The target is a DUF192 domain-containing protein from Bacillota.

Target sequence: MKTVEIKKNGESIAKVWHARGYFARLRGLLGRSLQEDGGMLLTPCNAIHTVGMGYPIDALYLDKEGRVLRVDDAIAPGKVMPLQRGAKHVLELPEGSAKRRGIAAGDVLEVIR

Starting binder sequence: DEYTEEEKRRLAEMLERAAENFKRFVRENGGEDIEKYERYLREMAKGDEEAEEYVERVRRKLQ

Predicted complex (target, then binder):
Amino acid sequence: MKTVEIKKNGESIAKVWHARGYFARLRGLLGRSLQEDGGMLLTPCNAIHTVGMGYPIDALYLDKEGRVLRVDDAIAPGKVMPLQRGAKHVLELPEGSAKRRGIAAGDVLEVIR
Amino acid sequence: DEYTEEEKRRLAEMLERAAENFKRFVRENGGEDIEKYERYLREMAKGDEEAEEYVERVRRKLQ
């Protein structure tokens, strides 16, 4: 599976798997482990769940331009989160990443292919 | 990335097992999350006949 780099204000914040296929998006992070600077970008996607996960994650909901519409911090395993209107991508990162990186709604992230 | 037929079958087994465990968890703790998860799976697979077929297998484990 291909990876992409995620930047905020020119600073690299993660290098993540990019899930674009139906099966890749259905799987998500299931059966995978994350490095501190890893994660997954799901496209298209406007909602996530953590059913079958063994660890908490952060979810960043991005519009078409990469603007953060919503941050769900430290989502516990076994949850189904509400869809985010307007989201075209969801970026899944290790628990606490958004706080450590200062990412909030309104920020614009760059996806470098 | 495209999945091989074997990878799809292994993913389906993984998802079915996760669904069974989730159903047990929700049954023991209560809640409405089963229906939300079923809806999520259907929406995620919408538009691909093969993905929809696999999702229906997973949804059966939730029922």
């Amino acid at each position: 599976m291909k990876t992409v780099e995620i930047k905020k204000n020119g600073e690299s914040i993660a290098k993540v798997w990019h899930a674009r296929g139906y099966f890749a998006r259905l799987r998500g992070l299931l059966g995978r482990s994350l490095q501190e600077d890893g994660g997954m970008l799901l496209t298209p996607c406007n909602a996530i769940h953590t059913v079958g996960m063994g660890y908490p994650i952060d979810a960043l909901y991005l519009d078409k331009e990469g603007r953060v519409l919503r941050v769900d911090d430290a989502i516990a395993p076994g949850k189904v989160m509400p869809l985010q209107r307007g989201a075209k991508h969801v970026l899944e990162l290790p628990e606490g990443s958004a706080k450590r990186r200062g990412i909030a709604a309104g920020d614009v992230l760059e996806v470098i292919r | 990335d495209e999945y091989t037929e074997e990878e799809k079958r292994r993913l389906a087994e993984m998802l079915e097992r996760a669904a069974e465990n989730f159903k047990r968890f929700v049954r023991e703790n209560g809640g409405e999350d089963i229906e939300k998860y079923e809806r999520y799976l259907r929406e995620m697979a919408k538009g691909d006949e093969e993905a929809e077929e696999y999702v229906e297998r997973v949804r059966r484990k939730l029922q």

All structures and binding effects described here were computed, and none was measured.

## Candidate 1

The starting minibinder served as the first parent, the design to beat. Mutating its Lys8 to Trp and Tyr37 to Gln lowered predicted affinity sharply. Lys8, in helix 1, had rested against target Phe23, and Tyr37, in helix 2, against target His49, Val51 and Val80. The candidate could not be placed reliably, so its contacts were unknown. Gln may have been a poor substitute for a broad aromatic ring.

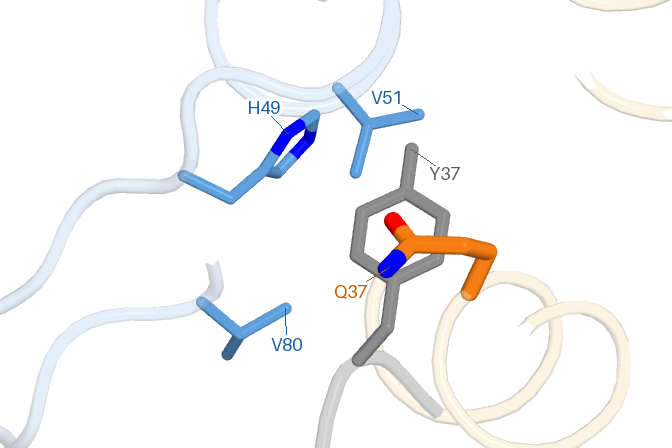
Tyr37 to Gln beside target His49, Val51 and Val80, with the old side chain gray, the new one orange and target residues blue. Throughout, dashed lines are the polar contacts of just the one model drawn; the text counts only contacts that most of the models share.

## Candidate 2

With Asp33 to Glu and Tyr37 to Ala, predicted affinity was far lower. Asp33, in a loop, had only grazed target Gly78 and Val80. No dependable complex emerged, but removing the Tyr37 ring plausibly cost more than lengthening a peripheral acid.

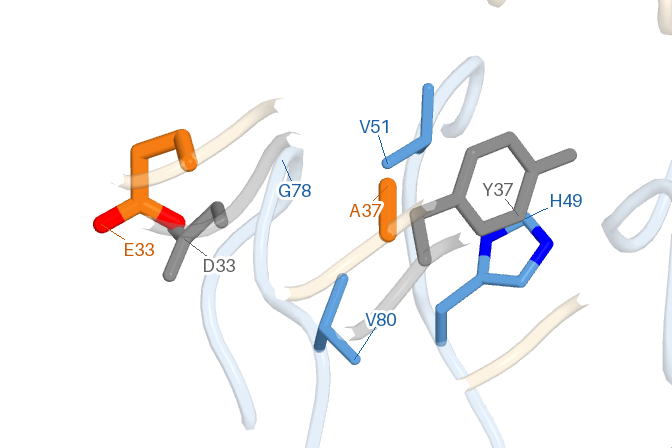
Tyr37 to Ala and Asp33 to Glu with target His49, Val51, Gly78 and Val80.

## Candidate 3

Ala18 to Arg and Gly47 to Val brought a large decrease in predicted affinity. Ala18, in helix 1, had lightly touched target Val51 and Gly52, while the loop residue Gly47 brushed target Tyr22. The new binding mode was uncertain. Arg may have lacked room, or Val may have strained a turn suited to glycine.

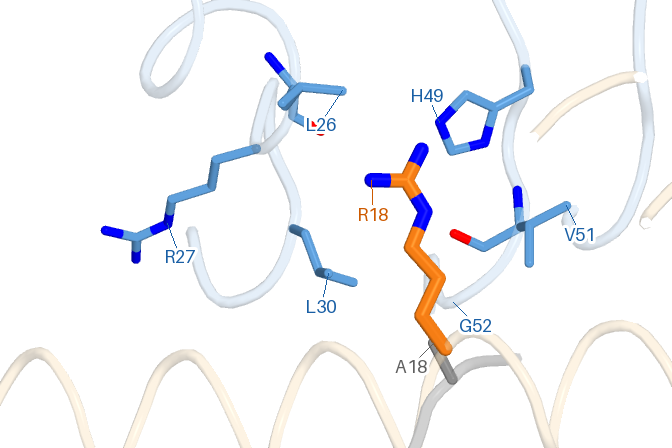
Ala18 to Arg, overlaid on the parent's pose, near target Leu30, Val51 and Gly52.

## Candidate 4

Predicted affinity fell steeply with Tyr37 to Ser and Asp48 to Tyr. Small, polar Ser could hardly cover the surface Tyr37 had, and a bulky ring replaced the loop aspartate lying against target Tyr22. Either could have been responsible, and the model found no convincing arrangement.

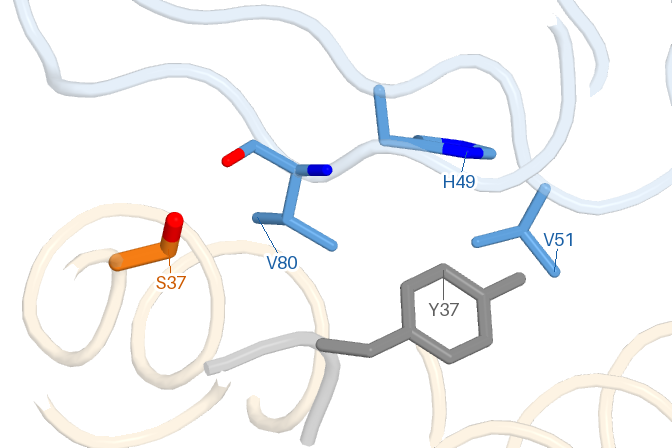
Tyr37 to Ser, overlaid on the parent's pose, with target His49, Val51 and Val80.

## Candidate 5

Asp1 to Glu and Glu50 to Tyr decreased predicted affinity. At the binder's N-terminus, Glu1 made fuller contact with target Met1 than Asp1 had. In helix 3, Tyr50 lay against target Phe23, as Glu50 did before. These contacts did not explain the decrease.

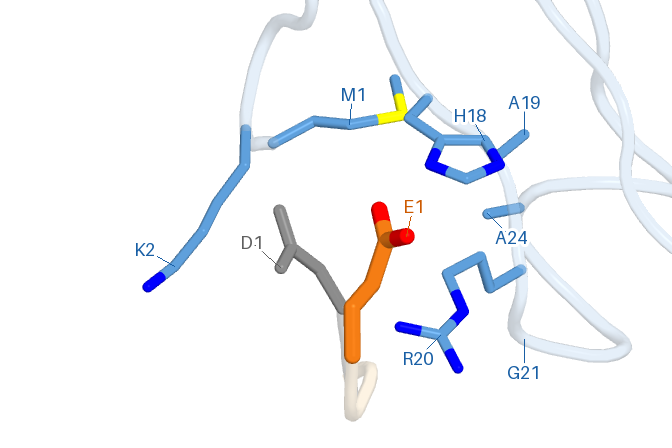
Asp1 to Glu with target Met1, Lys2 and His18 through Gly21.

## Candidate 6

For Met14 to Leu and Tyr54 to Trp, predicted affinity was lower than the parent's. Position 14, in helix 1, still met target Leu30, and position 54, in helix 3, still met target Phe23. With the same partners retained, branched Leu or bulkier Trp may simply have fitted less well.

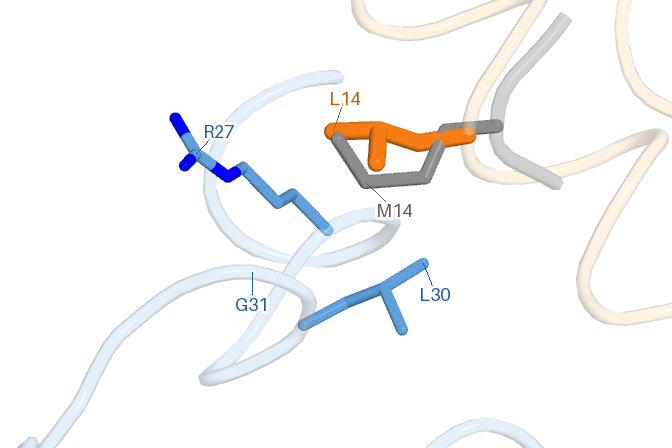
Met14 to Leu with target Arg27, Leu30 and Gly31.

## Candidate 7

Pairing Met14 to Tyr with Tyr54 to Trp made predicted affinity much lower. Tyr14 kept the contact with target Leu30, reached target Gly31 and hydrogen-bonded to its backbone, while Trp54 stayed on target Phe23. Candidate 6 also carried Trp54, so in that background Tyr14 fared worse than Leu14 despite its added contacts.

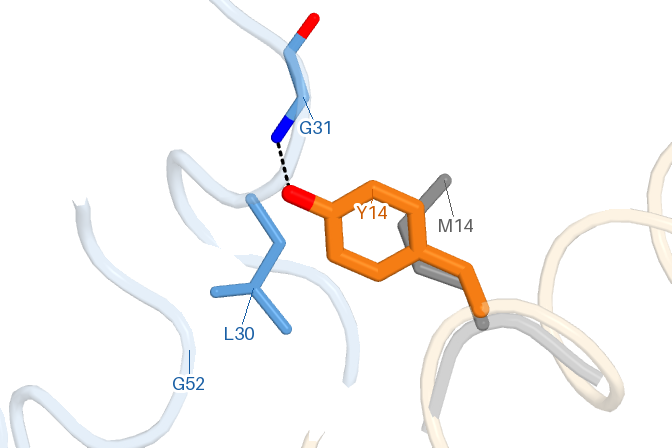
Met14 to Tyr with target Leu30, Gly31 and Gly52.

## Candidate 8

Asp1 to Glu combined with Lys8 to Leu decreased predicted affinity greatly. Glu1 held no consistent contact this time, and Leu8 took over the contact with target Phe23. Lysine's long, flexible chain may cover a ring while leaving its charge in water, a combination Leu cannot offer, although Lys8 was never mutated alone.

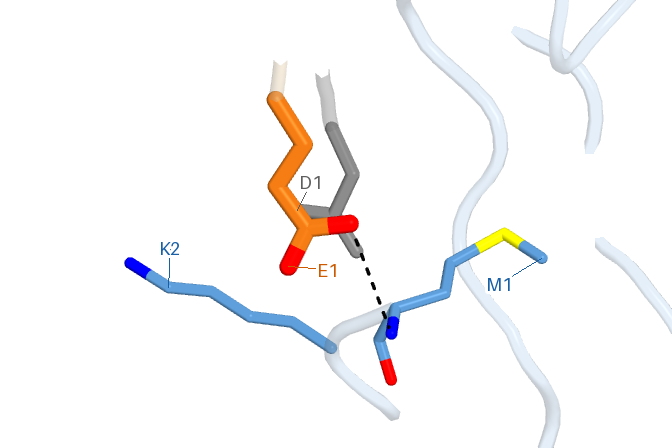
Asp1 to Glu with target Met1 and Lys2.

## Candidate 9

The mutations Asp33 to Glu and Tyr54 to Arg left predicted affinity far below the parent's. Glu33 kept a faint contact with target Val80 but lost target Gly78. Arg54 remained against target Phe23, where its charged tip may have suited the hydrophobic surroundings poorly.

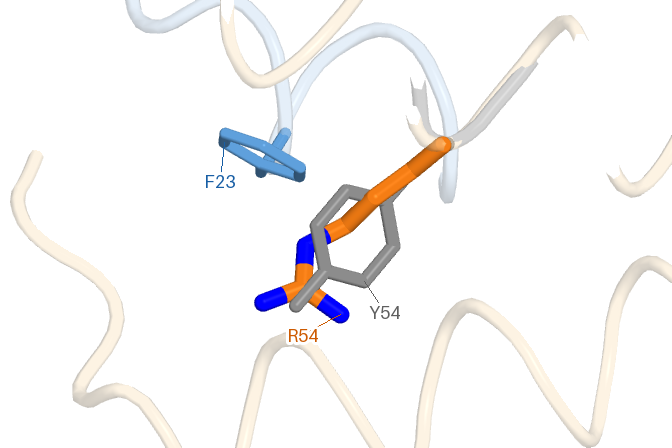
Tyr54 to Arg beside target Phe23.

## Candidate 10

A large drop in predicted affinity followed Leu15 to Ala and Tyr37 to Phe. Leu15, in helix 1, had leaned on target Leu30, and Ala removed most of that side chain. Phe37 preserved the ring but not the hydroxyl. With no trustworthy structure, the two losses could not be separated.

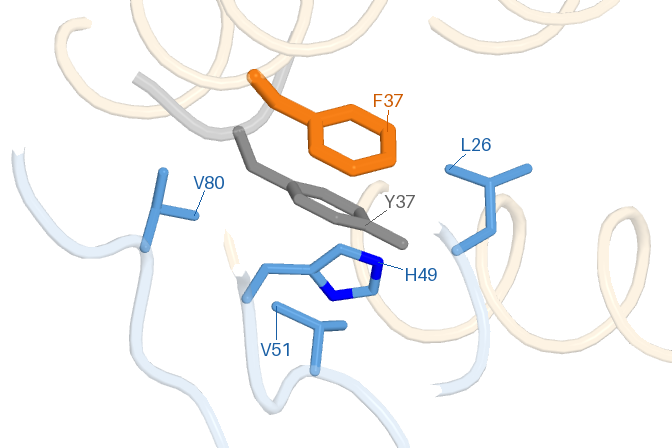
Tyr37 to Phe with target Leu26, His49, Val51 and Val80.

## Candidate 11

With Tyr40 to Asn and Met44 to Thr, both in helix 2, predicted affinity increased. Tyr40 had lain across target Ala47, Ile48 and His49, whereas Asn40 hydrogen-bonded to the backbone of target Ala47. Thr44 kept methionine's contacts with target Arg25 and Leu26 and added a hydrogen bond from its own backbone to that arginine. The smaller side chains may have let the helix settle closer, though neither was tested alone.

Elsewhere, binder Leu15 lost target Leu30, and binder Tyr37 lost target Val80. This candidate became the parent.

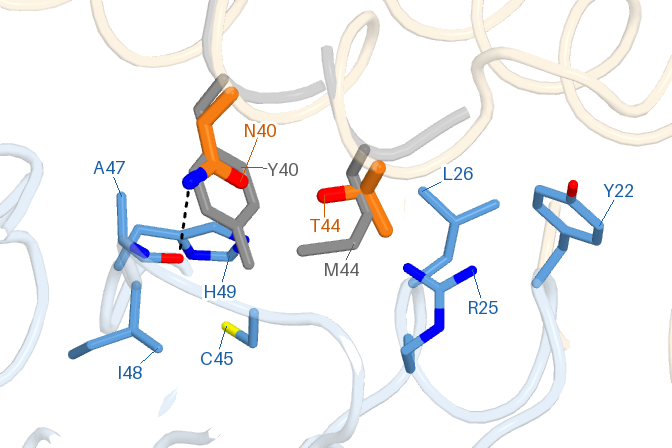
Met44 to Thr and Tyr40 to Asn with target Arg25, Leu26, Ala47, Ile48 and His49.

## Candidate 12

Against the new parent, Asp48 to Val and Ala51 to Tyr gave much lower predicted affinity. Asp48 had adjoined target Tyr22, and Ala51, in helix 3, had nestled against target Tyr22 and Phe23. The complex was too uncertain to inspect, but a space that suited a methyl group probably could not take a ring.

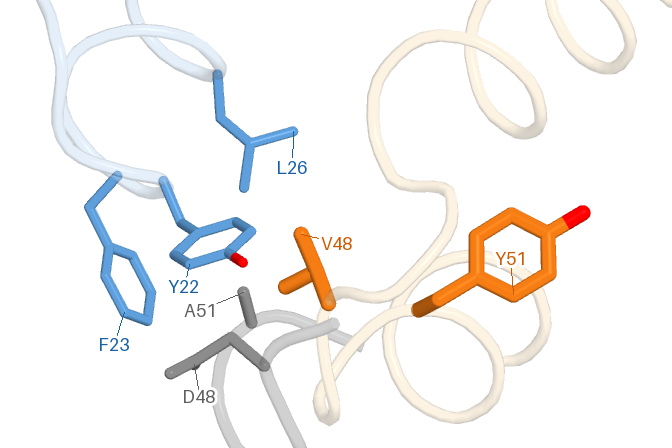
Ala51 to Tyr and Asp48 to Val, overlaid on the parent's pose, with target Tyr22, Phe23 and Leu26.

## Candidate 13

Predicted affinity decreased sharply with Tyr3 to Leu and Asp48 to Tyr. Tyr3, in the N-terminal loop, had covered target Phe23 and Ala24. Leu gave up its flat aromatic face, while Tyr48 may have crowded target Tyr22. As in candidate 4, which also carried Tyr48, no reliable placement was found.

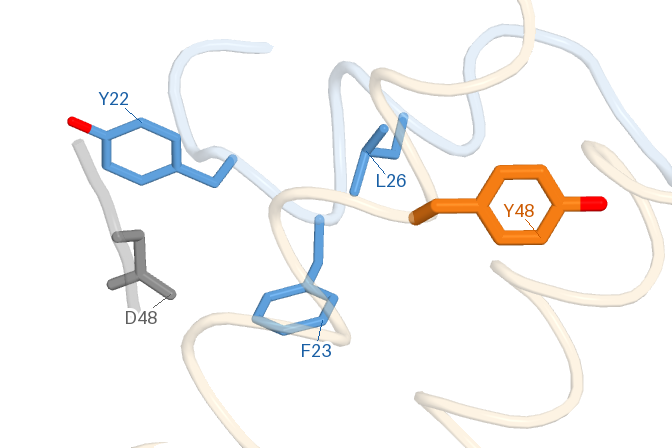
Asp48 to Tyr, overlaid on the parent's pose, with target Tyr22, Phe23 and Leu26.

## Candidate 14

Asp1 to Trp and Thr44 to Gln yielded far lower predicted affinity. In this parent, Asp1 lay along target Ala19, Arg20, Gly21 and Ala24, hydrogen-bonding to the backbone of target Arg20 and Gly21. Trp1 merely skimmed target Met1. Gln44 lost the hydrogen bond to target Arg25 and made only glancing contacts around it. Both sites loosened, so either may have contributed.

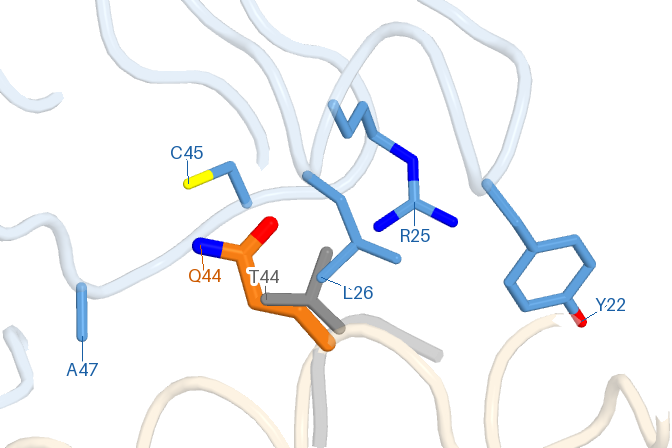
Thr44 to Gln with target Tyr22, Arg25, Leu26, Cys45 and Ala47.

## Candidate 15

When Asp1 to Val accompanied Ala51 to Ile, predicted affinity fell a long way. Val has no side-chain group for hydrogen bonding to the target backbone, and branched Ile probably needed more room than Ala51 had beside target Tyr22 and Phe23. Without a credible complex, both explanations remained inferences.

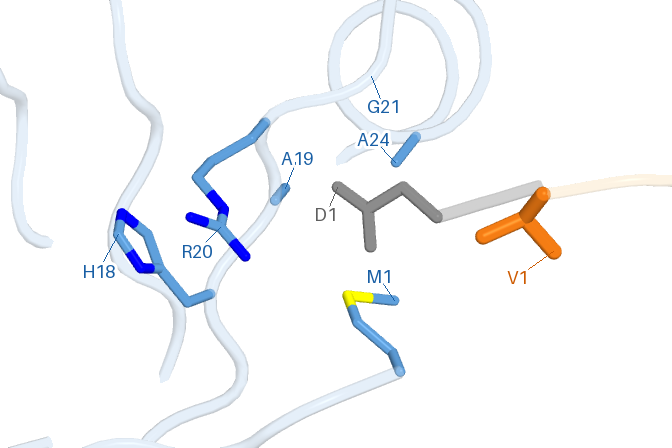
Asp1 to Val, overlaid on the parent's pose, with target Ala19, Arg20, Gly21 and Ala24.

## Candidate 16

Tyr3 to Leu and Glu50 to Pro decreased predicted affinity by a wide margin. Both original residues had bordered target Phe23. The binder's position could not be established, but besides losing the Tyr3 ring, it may have suffered from proline's constraint on the helix 3 backbone.

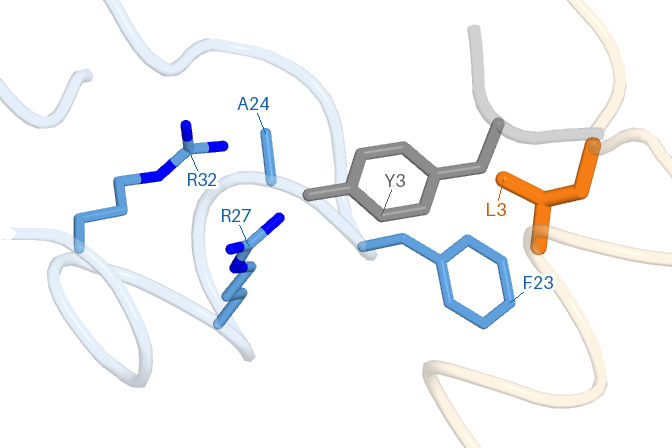
Tyr3 to Leu, overlaid on the parent's pose, with target Phe23, Ala24, Arg27 and Arg32.

## Candidate 17

Predicted affinity was much lower with Tyr3 to Met and Ala45 to Leu. Ala45, in helix 2, had sat against target Leu26, perhaps too closely to allow a larger residue. Met3, like Leu3, offered no ring to target Phe23. The modelled binding mode was again unreliable.

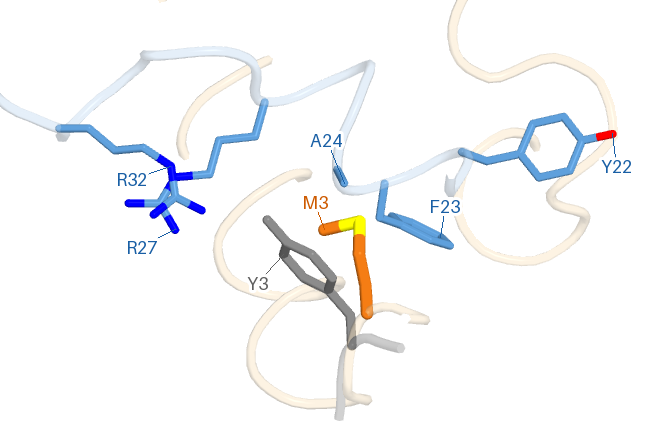
Tyr3 to Met, overlaid on the parent's pose, with target Tyr22, Phe23 and Ala24.

## Candidate 18

Glu43 to Arg and Tyr54 to Met gave higher predicted affinity. Glu43, in helix 2, had made no lasting contact, while Arg43 just reached target Asn46, Ala47 and Leu83. Met54 kept the contact with target Phe23. Being flexible and uncharged, it may have fitted there better than Tyr, Trp or Arg, but the gain could also have come from Arg43. Both mutations were carried forward.

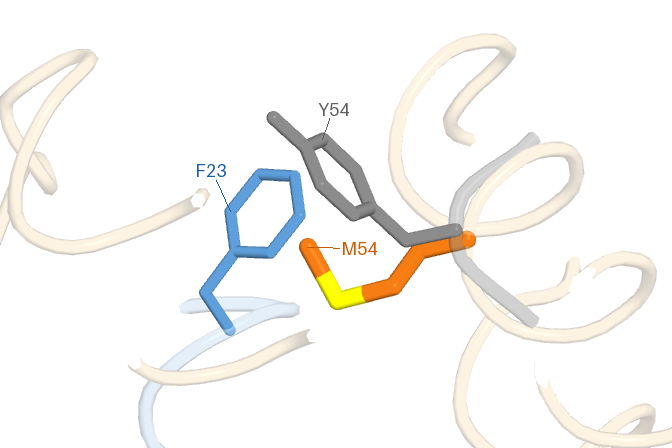
Tyr54 to Met beside target Phe23.

## Candidate 19

Lys46 to Ala and Asp48 to Asn left predicted affinity essentially unchanged, and the parent was kept. In the loop after helix 2, Ala46 brushed target Tyr22 as Lys46 had, and Asn48 preserved the closer contact with it. Since Asn resembles Asp in shape, whereas Tyr and Val do not, shape may matter more than charge at position 48.

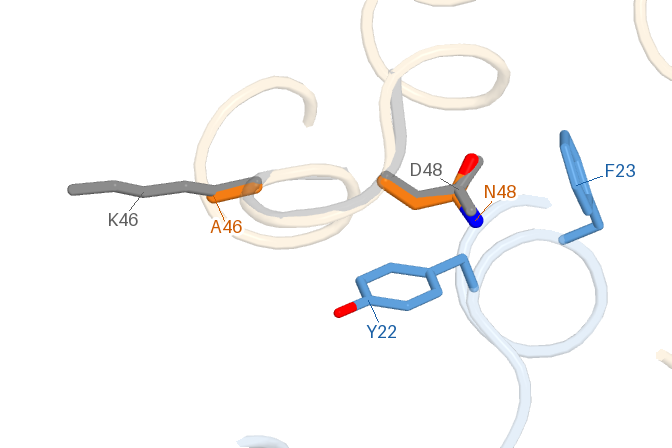
Asp48 to Asn and Lys46 to Ala with target Tyr22 and Phe23.

## What the predictions favor

Candidate 18 was the best design, carrying Tyr40 to Asn, Glu43 to Arg, Met44 to Thr and Tyr54 to Met. Its interface was modelled with confidence, and its predicted affinity was far higher than the starting binder's.

Final binder sequence: DEYTEEEKRRLAEMLERAAENFKRFVRENGGEDIEKYERNLRRTAKGDEEAEEMVERVRRKLQ

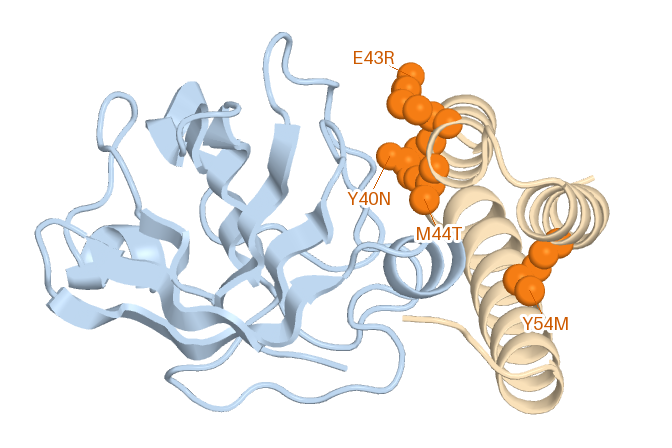
The final complex, with the target pale blue, the binder pale orange and side chains differing from the start shown as orange spheres.

Because mutations came in pairs, preferences at single positions remain inferences. The predictions favored enclosing target Phe23 with binder Tyr3, Lys8, Leu11, Glu50, Ala51 and Met54: an aromatic ring at 3, a long chain at 8, a small residue at 51 and a flexible hydrophobic one at 54. Target Tyr22 was met by Ala51 and a compact polar residue, Asp or Asn, at 48.

Along helix 2, they favored small polar residues at 40 and 44, hydrogen-bonded to target Ala47 and Arg25, with Arg43 at the edge. Binder Thr44, Ala45 and Val55 covered target Leu26, and binder Met14 covered target Leu30. Binder Tyr37 lay against target His49 and Val51, and every candidate replacing it had far lower predicted affinity. Binder Phe22, Glu32 and Lys36 completed the interface at target Val51 and Gly78 through Val80, but were never varied.

The predictions argued against replacing binder Tyr3 or Tyr37, enlarging the alanines at 18, 45 and 51, and putting Tyr at 14 or 48, or Trp or Arg at 54. Close fit appeared to serve this target better than added bulk.